The target is recombination endonuclease VII from the Studiervirinae bacteriophages, and the sequence used here may be just one domain of it.

Target sequence: MRTCSRCGSTKESTEFRKINGWCISCVREDNRLRYHRNKGTDAGEAHRLSARKSWLKKAYGLTLEEYDTMFDSQKGRCAICSDIIFKHGSIESKNNVAHVDHCHDSGIVRGLLCGTCNSALGKFGDKVAVLRAAIAYLEKYNV

Starting binder, an antibody Fv: VH: QVQLVQSGAEVKKPGESVKVSCKASGYDVSYGGLHWVRQAPGQGLEWMGWILPLFGLIQYNEKFKGRVTITADKSTSTAYMELSSLRSEDTAVYYCARMSYRDDYWGQGTTVTVSS VL: DIQMTQSPSSLSASVGDRVTITCKASQNLRPPPAWYQQKPGKAPKLLISSDGILQSGVPSRFSGSGSGTDFTLTISSLQPEDFATYFCQQDIWTGSTFGQGTKVEIK

Predicted starting complex, target first:
């Protein structure tokens, strides 16, 4: 249980981002308020979607529809740790963006990961044997 | 309206294979994860695996890996589960299910009976 | 491999009783488990998604709670149509696991 620093409500840790003190509800409300303040920026939203589409295609060969399908199939959560993730280019994404994970050899997209899990796989060289050794190491100390 | 309609009941002998179909209507089978779950008489639910056809992603329960094959045909919006080297303990009702963010949809179940 | 252990395996209760079913995971779960109801001869029906959201048409007497390894499904006032078997499920990207089920019977 954590207490939101903006609204004061006490909520499950899954209703919070890992790195700030606001609950997801307050983050969404802030985004809503910013949207209304910037009502003359409809072109800005279209530009962000266009930039996301271009980035996905260039970096991963994915369409927006494919990305959204994966996100929805994962129920908006990291494929490894199930932490809440946000779509690339959204205002919320600066705190826990969905990273596209793919097999470097085959190019097959395996899922969307939070920044922490994505980085962790990279630091272990994407090697199953190393990951198994890390598990065994932790289990030795009752973790 | 999402619907999953499965193929009819099957009677098989030990050592044979069975292939159960699951036709999706109301959505494109490519765009949703489709699970296979079985239930032996008087027993609980046992997850067998799932497929997300859009990305060619498949996961199997290790218990069945090597005997189960899950596929999908995008052109007919139909998924398949094939279980080989059947044994009497494979007698069960086999379900396909789409487990989405807030909703689930289940097929009517396919009874597979394995007997000598 | 995560194991989901339900308790009790069966229980007898009267209409109007408060019923609590426990699901214990072999390791910490995130997200919490989903909960299913199954009546004889029928496919399972989702009651509570892993986000804790009550499914459309599911009465408010059903609720899920818990964190870490210990989770509960509560029926606040048992009704005749609630006599069924209940399953918890972890459904994550790498696979899915069901608990063995809890049968709720008429006392």
């Amino acid at each position: 249980m954590r207490t939101c620093s903006r609204c004061g409500s006490t909520k499950e840790s899954t209703e919070f981002r890992k790195i700030n003190g606001w609950c997801i509800s307050c983050v969404r409300e802030d985004n809503r308020l910013r949207y209304h303040r910037n009502k003359g920026t409809d072109a800005g939203e279209a530009h962000r979607l266009s930039a996301r589409k271009s980035w996905l295609k260039k970096a991963y060969g994915l369409t927006l529809e494919e990305y959204d399908t994966m996100f929805d199939s994962q129920k908006g959560r990291c494929a490894i740790c199930s932490d809440i993730i946000f779509k690339h280019g959204s205002i919320e994404s600066k705190n826990n963006v969905a990273h596209v994970d793919h097999c470097h050899d085959s190019g097959i997209v395996r899922g969307l990961l939070c920044g922490t899990c994505n980085s962790a796989l990279g630091k272990f060289g994407d090697k199953v044997a190393v990951l198994r050794a890390a598990i065994a190491y932790l289990e030795k100390y009752n973790v | 309206q999402v619907q999953l309609v499965q193929s009819g009941a099957e009677v098989k002998k030990p050592g044979e294979s069975v292939k159960v179909s699951c036709k999706a209507s109301g959505y494109d089978v490519s765009y949703g994860g489709l699970h296979w779950v079985r239930q032996a008489p008087g027993q609980g639910l046992e997850w067998m695996g799932w497929i997300l056809p859009l990305f060619g992603l498949i996961q199997y329960n290790e218990k069945f890996k090597g005997r189960v094959t899950i596929t999908a045909d995008k052109s007919t919006s139909t998924a398949y589960m094939e279980l080989s080297s059947l044994r009497s303990e494979d007698t069960a009702v086999y379900y396909c299910a789409r487990m989405s963010y807030r909703d689930d949809y289940w097929g009517q179940g396919t009874t597979v009976t394995v007997s000598s | 491999d995560i194991q989901m252990t339900q308790s009790p395996s069966s229980l007898s209760a009267s209409v109007g009783d408060r019923v609590t079913i426990t699901c214990k995971a072999s390791q910490n779960l995130r997200p919490p488990p989903a909960w299913y109801q199954q009546k004889p001869g029928k496919a399972p029906k989702l009651l509570i998604s892993s986000d804790g959201i009550l499914q459309s048409g599911v009465p408010s007497r059903f609720s899920g709670s818990g964190s870490g390894t210990d989770f509960t499904l509560t029926i606040s006032s048992l009704q005749p149509e609630d006599f069924a078997t209940y399953f918890c499920q972890q459904d994550i990207w790498t696979g899915s696991t069901f608990g063995q089920g809890t049968k709720v019977e008429i006392k």

The site centers on a helical stretch from E65 to Q74, with loop residues including K75, R77, A79, C81 to D83 and V109, and strand residues R110 and G111. Target residues carry no prefix, while H: and L: mark the binder's heavy and light chains, each numbered sequentially rather than by an antibody scheme.

Nothing here is measured: every structure and every effect on binding is a model's prediction. Each mutant is built on the best design so far, called the reference. The first reference is the starting Fv, which the model cannot place on the target with confidence.

## Mutant 1: H:F55Y/H:M99V/H:Y101S

These swaps add a hydroxyl in CDR-H2 and shrink two side chains in CDR-H3. Without a reliable pose, the old residues have no known partners. With the reference as the baseline, the combination lowers predicted affinity. The mutant is also unplaced, so contacts offer no explanation.

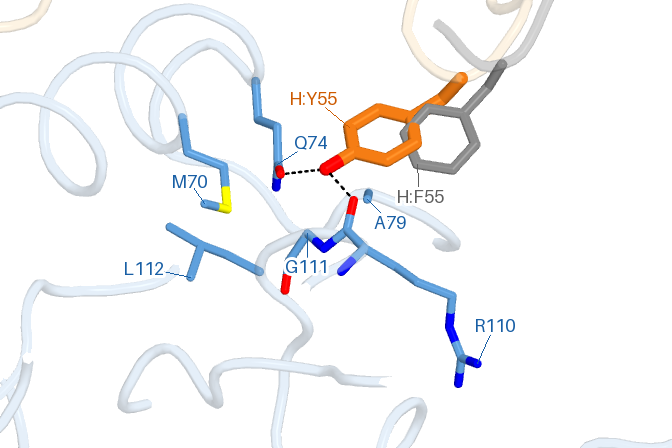
H:F55Y near target M70, Q74 and R110, with the old side chain gray, the new one orange and target residues blue. Only one of the repeated predictions is pictured each time, with dashes for its possible hydrogen bonds; the text counts only contacts that most of the models share.

## Mutant 2: H:Y31T/H:F55Y

The same CDR-H2 swap now accompanies a small polar threonine in CDR-H1, again with no old contacts to consult. Set against the reference, its predicted binding is inferior. No dependable pose appears. Both mutants so far share H:F55Y, but neither isolates it.

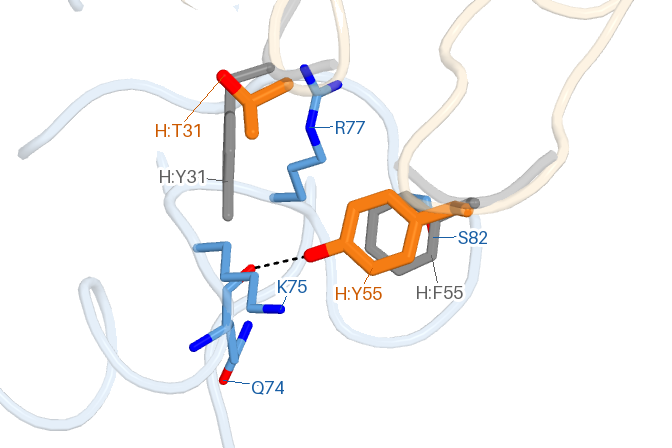
H:Y31T and H:F55Y, with target Q74, K75, R77 and S82.

## Mutant 3: L:P31A

Alanine replaces a CDR-L1 proline that has no assignable contacts. There is reason to expect that this makes binding stronger. The complex now has a credible pose, with L:A31 resting against R77. Removing the proline ring may let the loop relax while keeping the side chain small. L:P31A is carried forward into the new reference.

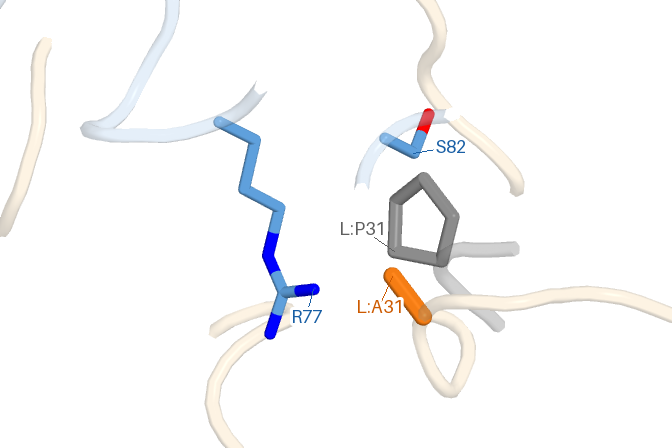
L:P31A beside target R77 and S82.

## Mutant 4: H:L57V/H:R98V/L:D91N

In the reference, H:L57 of CDR-H2 lies against M70, H:R98 of CDR-H3 forms a salt bridge with D72, and L:D91 of CDR-L3 forms one with K75. The variant is predicted to bind far worse. It has no reliable pose. Neutralizing both salt bridges while shortening a hydrophobic contact is a plausible cause, though the blame cannot be divided.

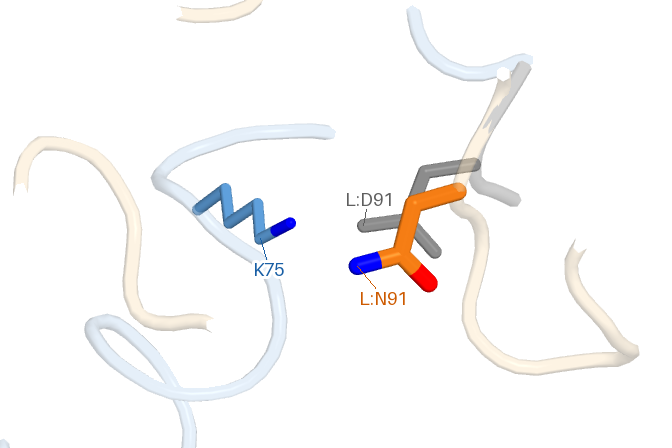
L:D91N beside target K75.

## Mutant 5: H:Y101D

H:Y101 sits against D72, K75 and G76, and its backbone hydrogen-bonds to D72. The modeling suggests that aspartate here greatly loosens binding. The model can no longer place the Fv. Aspartate probably offers too little packing surface, and it would bring a negative charge close to D72.

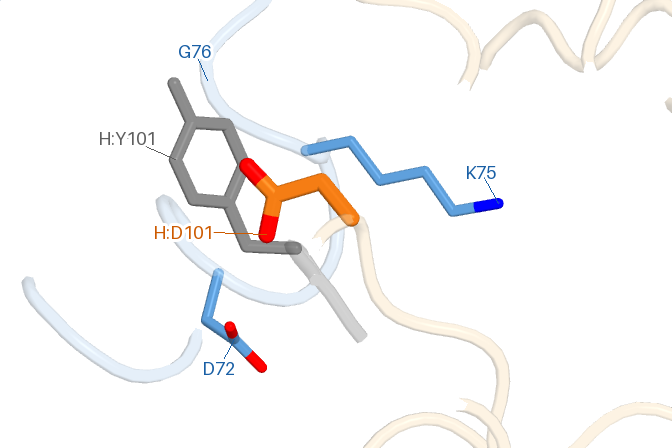
H:Y101D with target D72, K75 and G76.

## Mutant 6: H:Y31R/H:Y101I/L:P32I

H:Y31 lies on E65 and T69, H:Y101 on D72, K75 and G76, and L:P32 in CDR-L1 only grazes R77. Together these swaps keep predicted affinity near baseline. H:R31 forms a salt bridge with E65, H:I101 nestles against F71, D72 and K75, and L:I32 makes no lasting contact. Position H:101 apparently needs no aromatic ring if nonpolar bulk remains, although gains and losses could be cancelling. The reference stays.

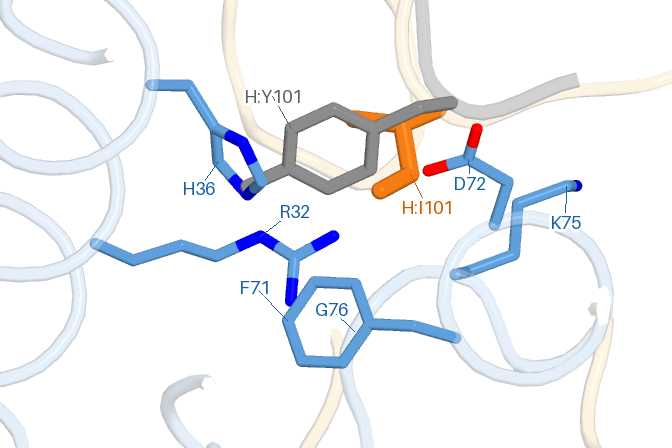
H:Y101I with target F71, D72, K75 and G76.

## Mutant 7: H:R98H/H:Y101R/L:W93Y

H:R98 pairs with D72, and H:Y101 covers D72, K75 and G76. L:W93, in CDR-L3, spans M70, S73, Q74 and A79 and hydrogen-bonds to the R110 backbone. Compared with the reference, this variant's modeled binding is inferior.

H:H98 has no stable partner, while H:R101 keeps a backbone hydrogen bond with D72 and touches K75. L:Y93 retains Q74, A79 and the R110 bond but gives up M70 and S73. Elsewhere H:L57 reaches R110, but H:G33 loses its backbone bond to S73 and L:R30 its packing on C81. The lost salt bridge and smaller ring may both contribute.

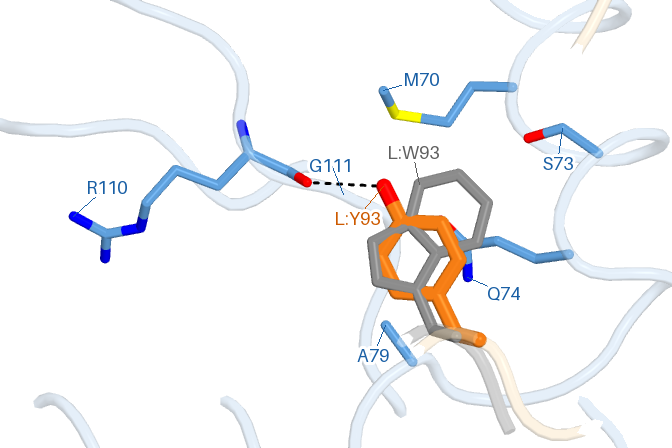
L:W93Y with target M70, S73, Q74, A79 and R110.

## Mutant 8: L:A31L

Leucine replaces the alanine that rests against R77. We can expect this to make binding much weaker. No trustworthy pose remains. Since alanine outperforms both proline and leucine, the position seems to need a small residue that does not constrain the backbone.

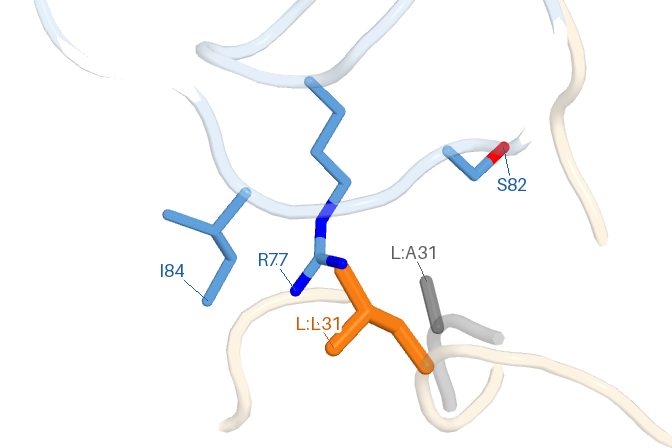
L:A31L with target R77, S82 and I84.

## Mutant 9: H:Y31G/H:S100G

Glycine replaces both H:Y31, which lies on E65 and T69, and H:S100 in CDR-H3, which brushes D72 and K75. The variant is predicted to bind about as well. H:G31 just reaches T69, and H:G100 keeps the same faint contacts. H:L57 and L:W93 lose M70, and H:D103 comes near the like-charged D72. The contacts do not explain why these changes cost so little, but the H:Y31 ring appears dispensable. The reference is unchanged.

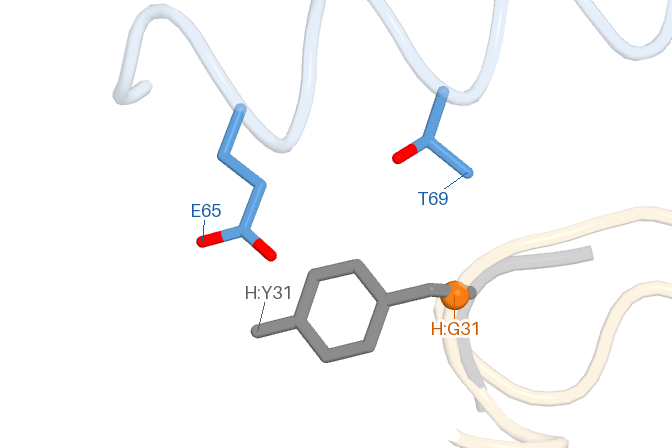
H:Y31G with target E65 and T69.

## Mutant 10: L:W93S

Serine replaces the tryptophan that covers M70, S73, Q74 and A79 and bonds to the R110 backbone. The model suggests that this loosens binding drastically. The pose becomes uncertain. This lone swap points to tryptophan as an anchor, probably because so small a side chain cannot cover the same surface.

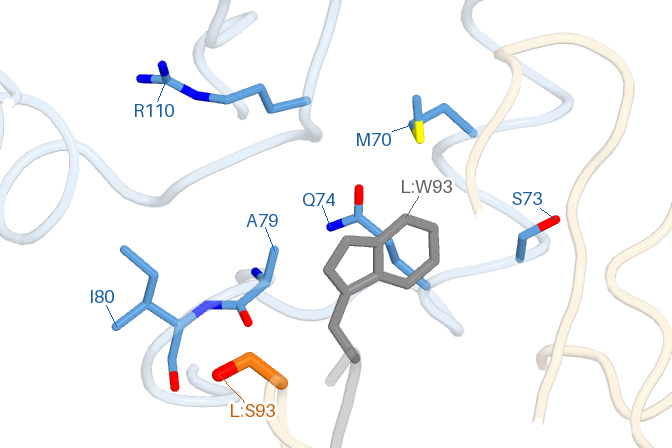
L:W93S with target M70, S73, Q74, A79 and R110.

## Mutant 11: H:G33L/H:S100N

H:G33 in CDR-H1 hydrogen-bonds to S73 through its backbone, and H:S100 lightly touches D72 and K75. Relative to the reference, the pair raises predicted affinity by a large margin.

H:L33 now presses against S73, while H:N100 remains at the fringe of D72 and K75. H:L57 gains R110. The H:R98 salt bridge disappears, as do H:Y101's bond to D72 and its contact with G76, so those interactions are evidently not essential. Leucine may fill space that glycine leaves empty, but neither swap is tested alone. Both enter the reference.

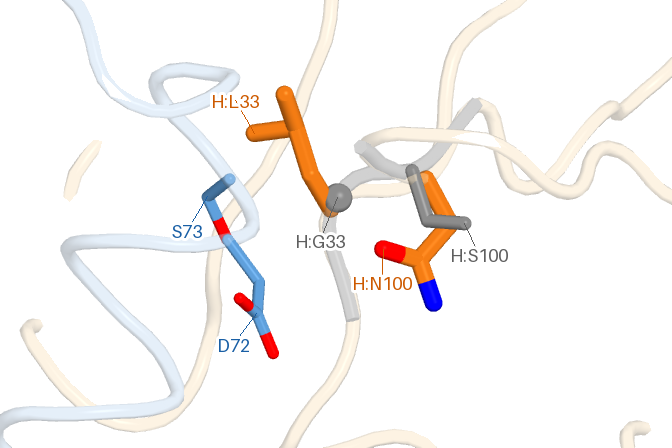
H:G33L and H:S100N with target D72 and S73.

## Mutant 12: H:L57F/H:Y101L/L:P32I

H:L57 now touches M70 and R110, H:Y101 touches K75, and L:P32 skims R77. Set against the reference, this variant has superior predicted binding.

The pose shifts. H:F57 spreads over M70, V109 and R110, H:L101 keeps K75, and L:I32 has no persistent contact. H:N100 settles against S73 and K75 and hydrogen-bonds to the D72 backbone, while H:F55 leaves V109 and L:W93 leaves M70. A broad ring plausibly suits the greasy M70/V109 patch, though the credit belongs to the set. All three swaps are carried forward.

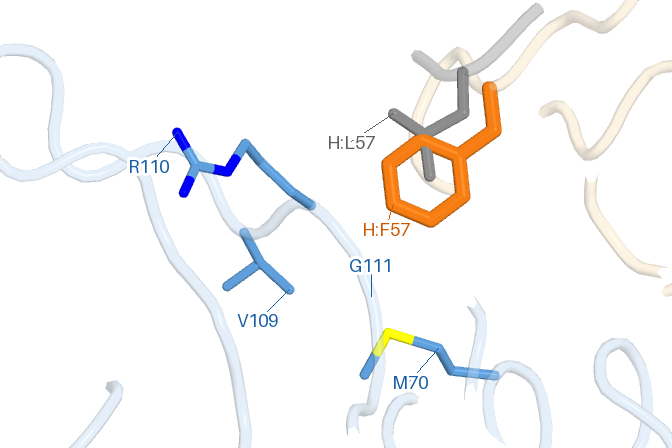
H:L57F with target M70, V109, R110 and G111.

## Mutant 13: H:L33W/H:L52I/H:F55Y

H:L33 contacts S73, while in CDR-H2, H:L52 contacts T69 and H:F55 lies on E66 and M70. There is reason to expect far weaker binding from these swaps. The model finds no convincing pose. Added bulk, altered branching or a buried hydroxyl could each disturb a close fit against the helix.

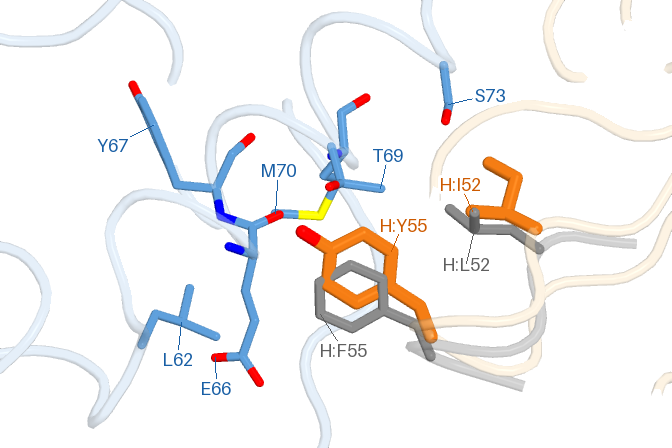
H:L52I and H:F55Y with target E66, T69, M70 and S73.

## Mutant 14: H:L54N/L:W93Y

H:L54 in CDR-H2 rests on E66 and T69, and L:W93 on S73, Q74 and A79. The variant is predicted to bind much worse. Its placement is unreliable. Asparagine trades nonpolar surface for an amide, and tyrosine is smaller than tryptophan. Either may be responsible, although every mutant lacking L:W93 loses ground.

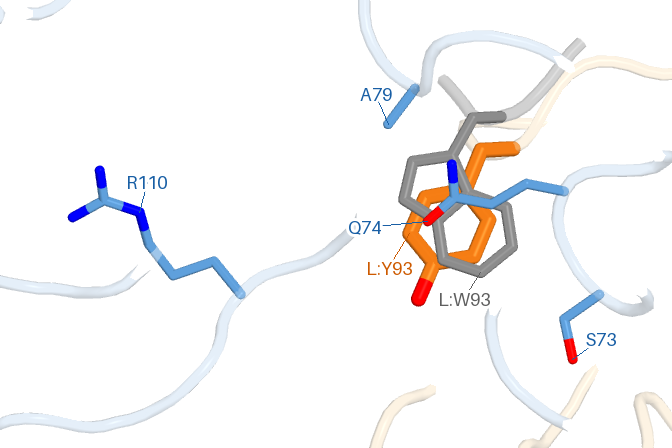
L:W93Y with target S73, Q74, A79 and R110.

## Mutant 15: H:L52T

Threonine replaces the leucine lying against T69. The modeled complex suggests that this sharply loosens binding. H:T52 merely grazes S73, and the pose moves. H:F57 loses M70 and V109, and H:N100 trades its hydrogen bond to the D72 backbone for simple packing on that residue. Leucine's length and shape probably hold the Fv in register on the helix.

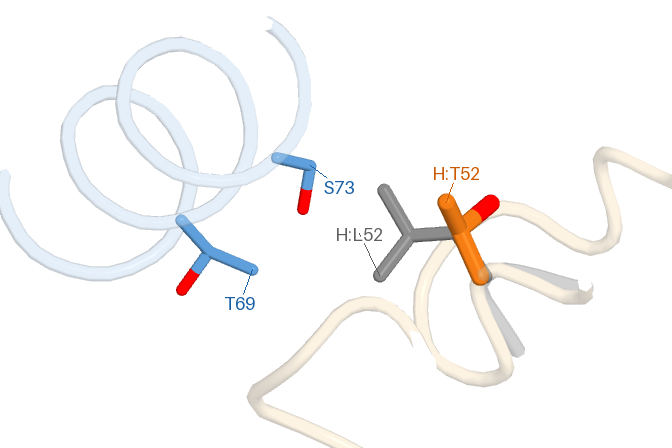
H:L52T with target T69 and S73.

## What the predictions favor

The best design is mutant 12, carrying H:G33L/H:L57F/H:S100N/H:Y101L/L:P31A/L:P32I. It has a confidently modeled interface and is predicted to bind far better than the start.

Final sequence: VH: QVQLVQSGAEVKKPGESVKVSCKASGYDVSYGLLHWVRQAPGQGLEWMGWILPLFGFIQYNEKFKGRVTITADKSTSTAYMELSSLRSEDTAVYYCARMNLRDDYWGQGTTVTVSS VL: DIQMTQSPSSLSASVGDRVTITCKASQNLRAIPAWYQQKPGKAPKLLISSDGILQSGVPSRFSGSGSGTDFTLTISSLQPEDFATYFCQQDIWTGSTFGQGTKVEIK

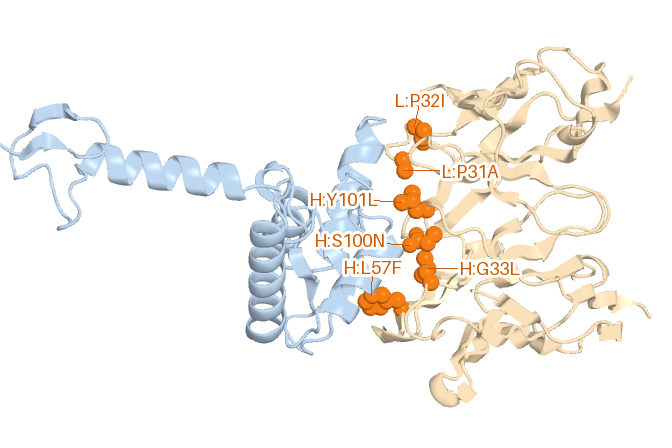
The final complex, with the target pale blue, the binder pale orange and side chains that differ from the start as orange spheres.

The predictions favor a largely nonpolar surface laid along the target helix: leucines at H:52 and H:54 around E66 and T69, leucine at H:33 on S73, and phenylalanines at H:55 and H:57 around M70. Tryptophan at L:93 covers S73, Q74 and A79, and a small alanine at L:31 meets R77. Single swaps directly support H:L52, L:W93 and L:A31, whereas the others rest on combined changes.

Polar contacts complete the modeled interface. H:N100 bonds to the D72 backbone, L:D91 pairs with K75, and L:R30 pairs with D83. Position H:101 suits a sizeable hydrophobic side chain against K75, while H:31 appears tolerant.

The predictions argue against aspartate at H:101, leucine or proline at L:31, a smaller residue at L:93, and threonine at H:52. Tyrosine at H:55 also deserves caution, since it appears only in losing mutants, though never alone.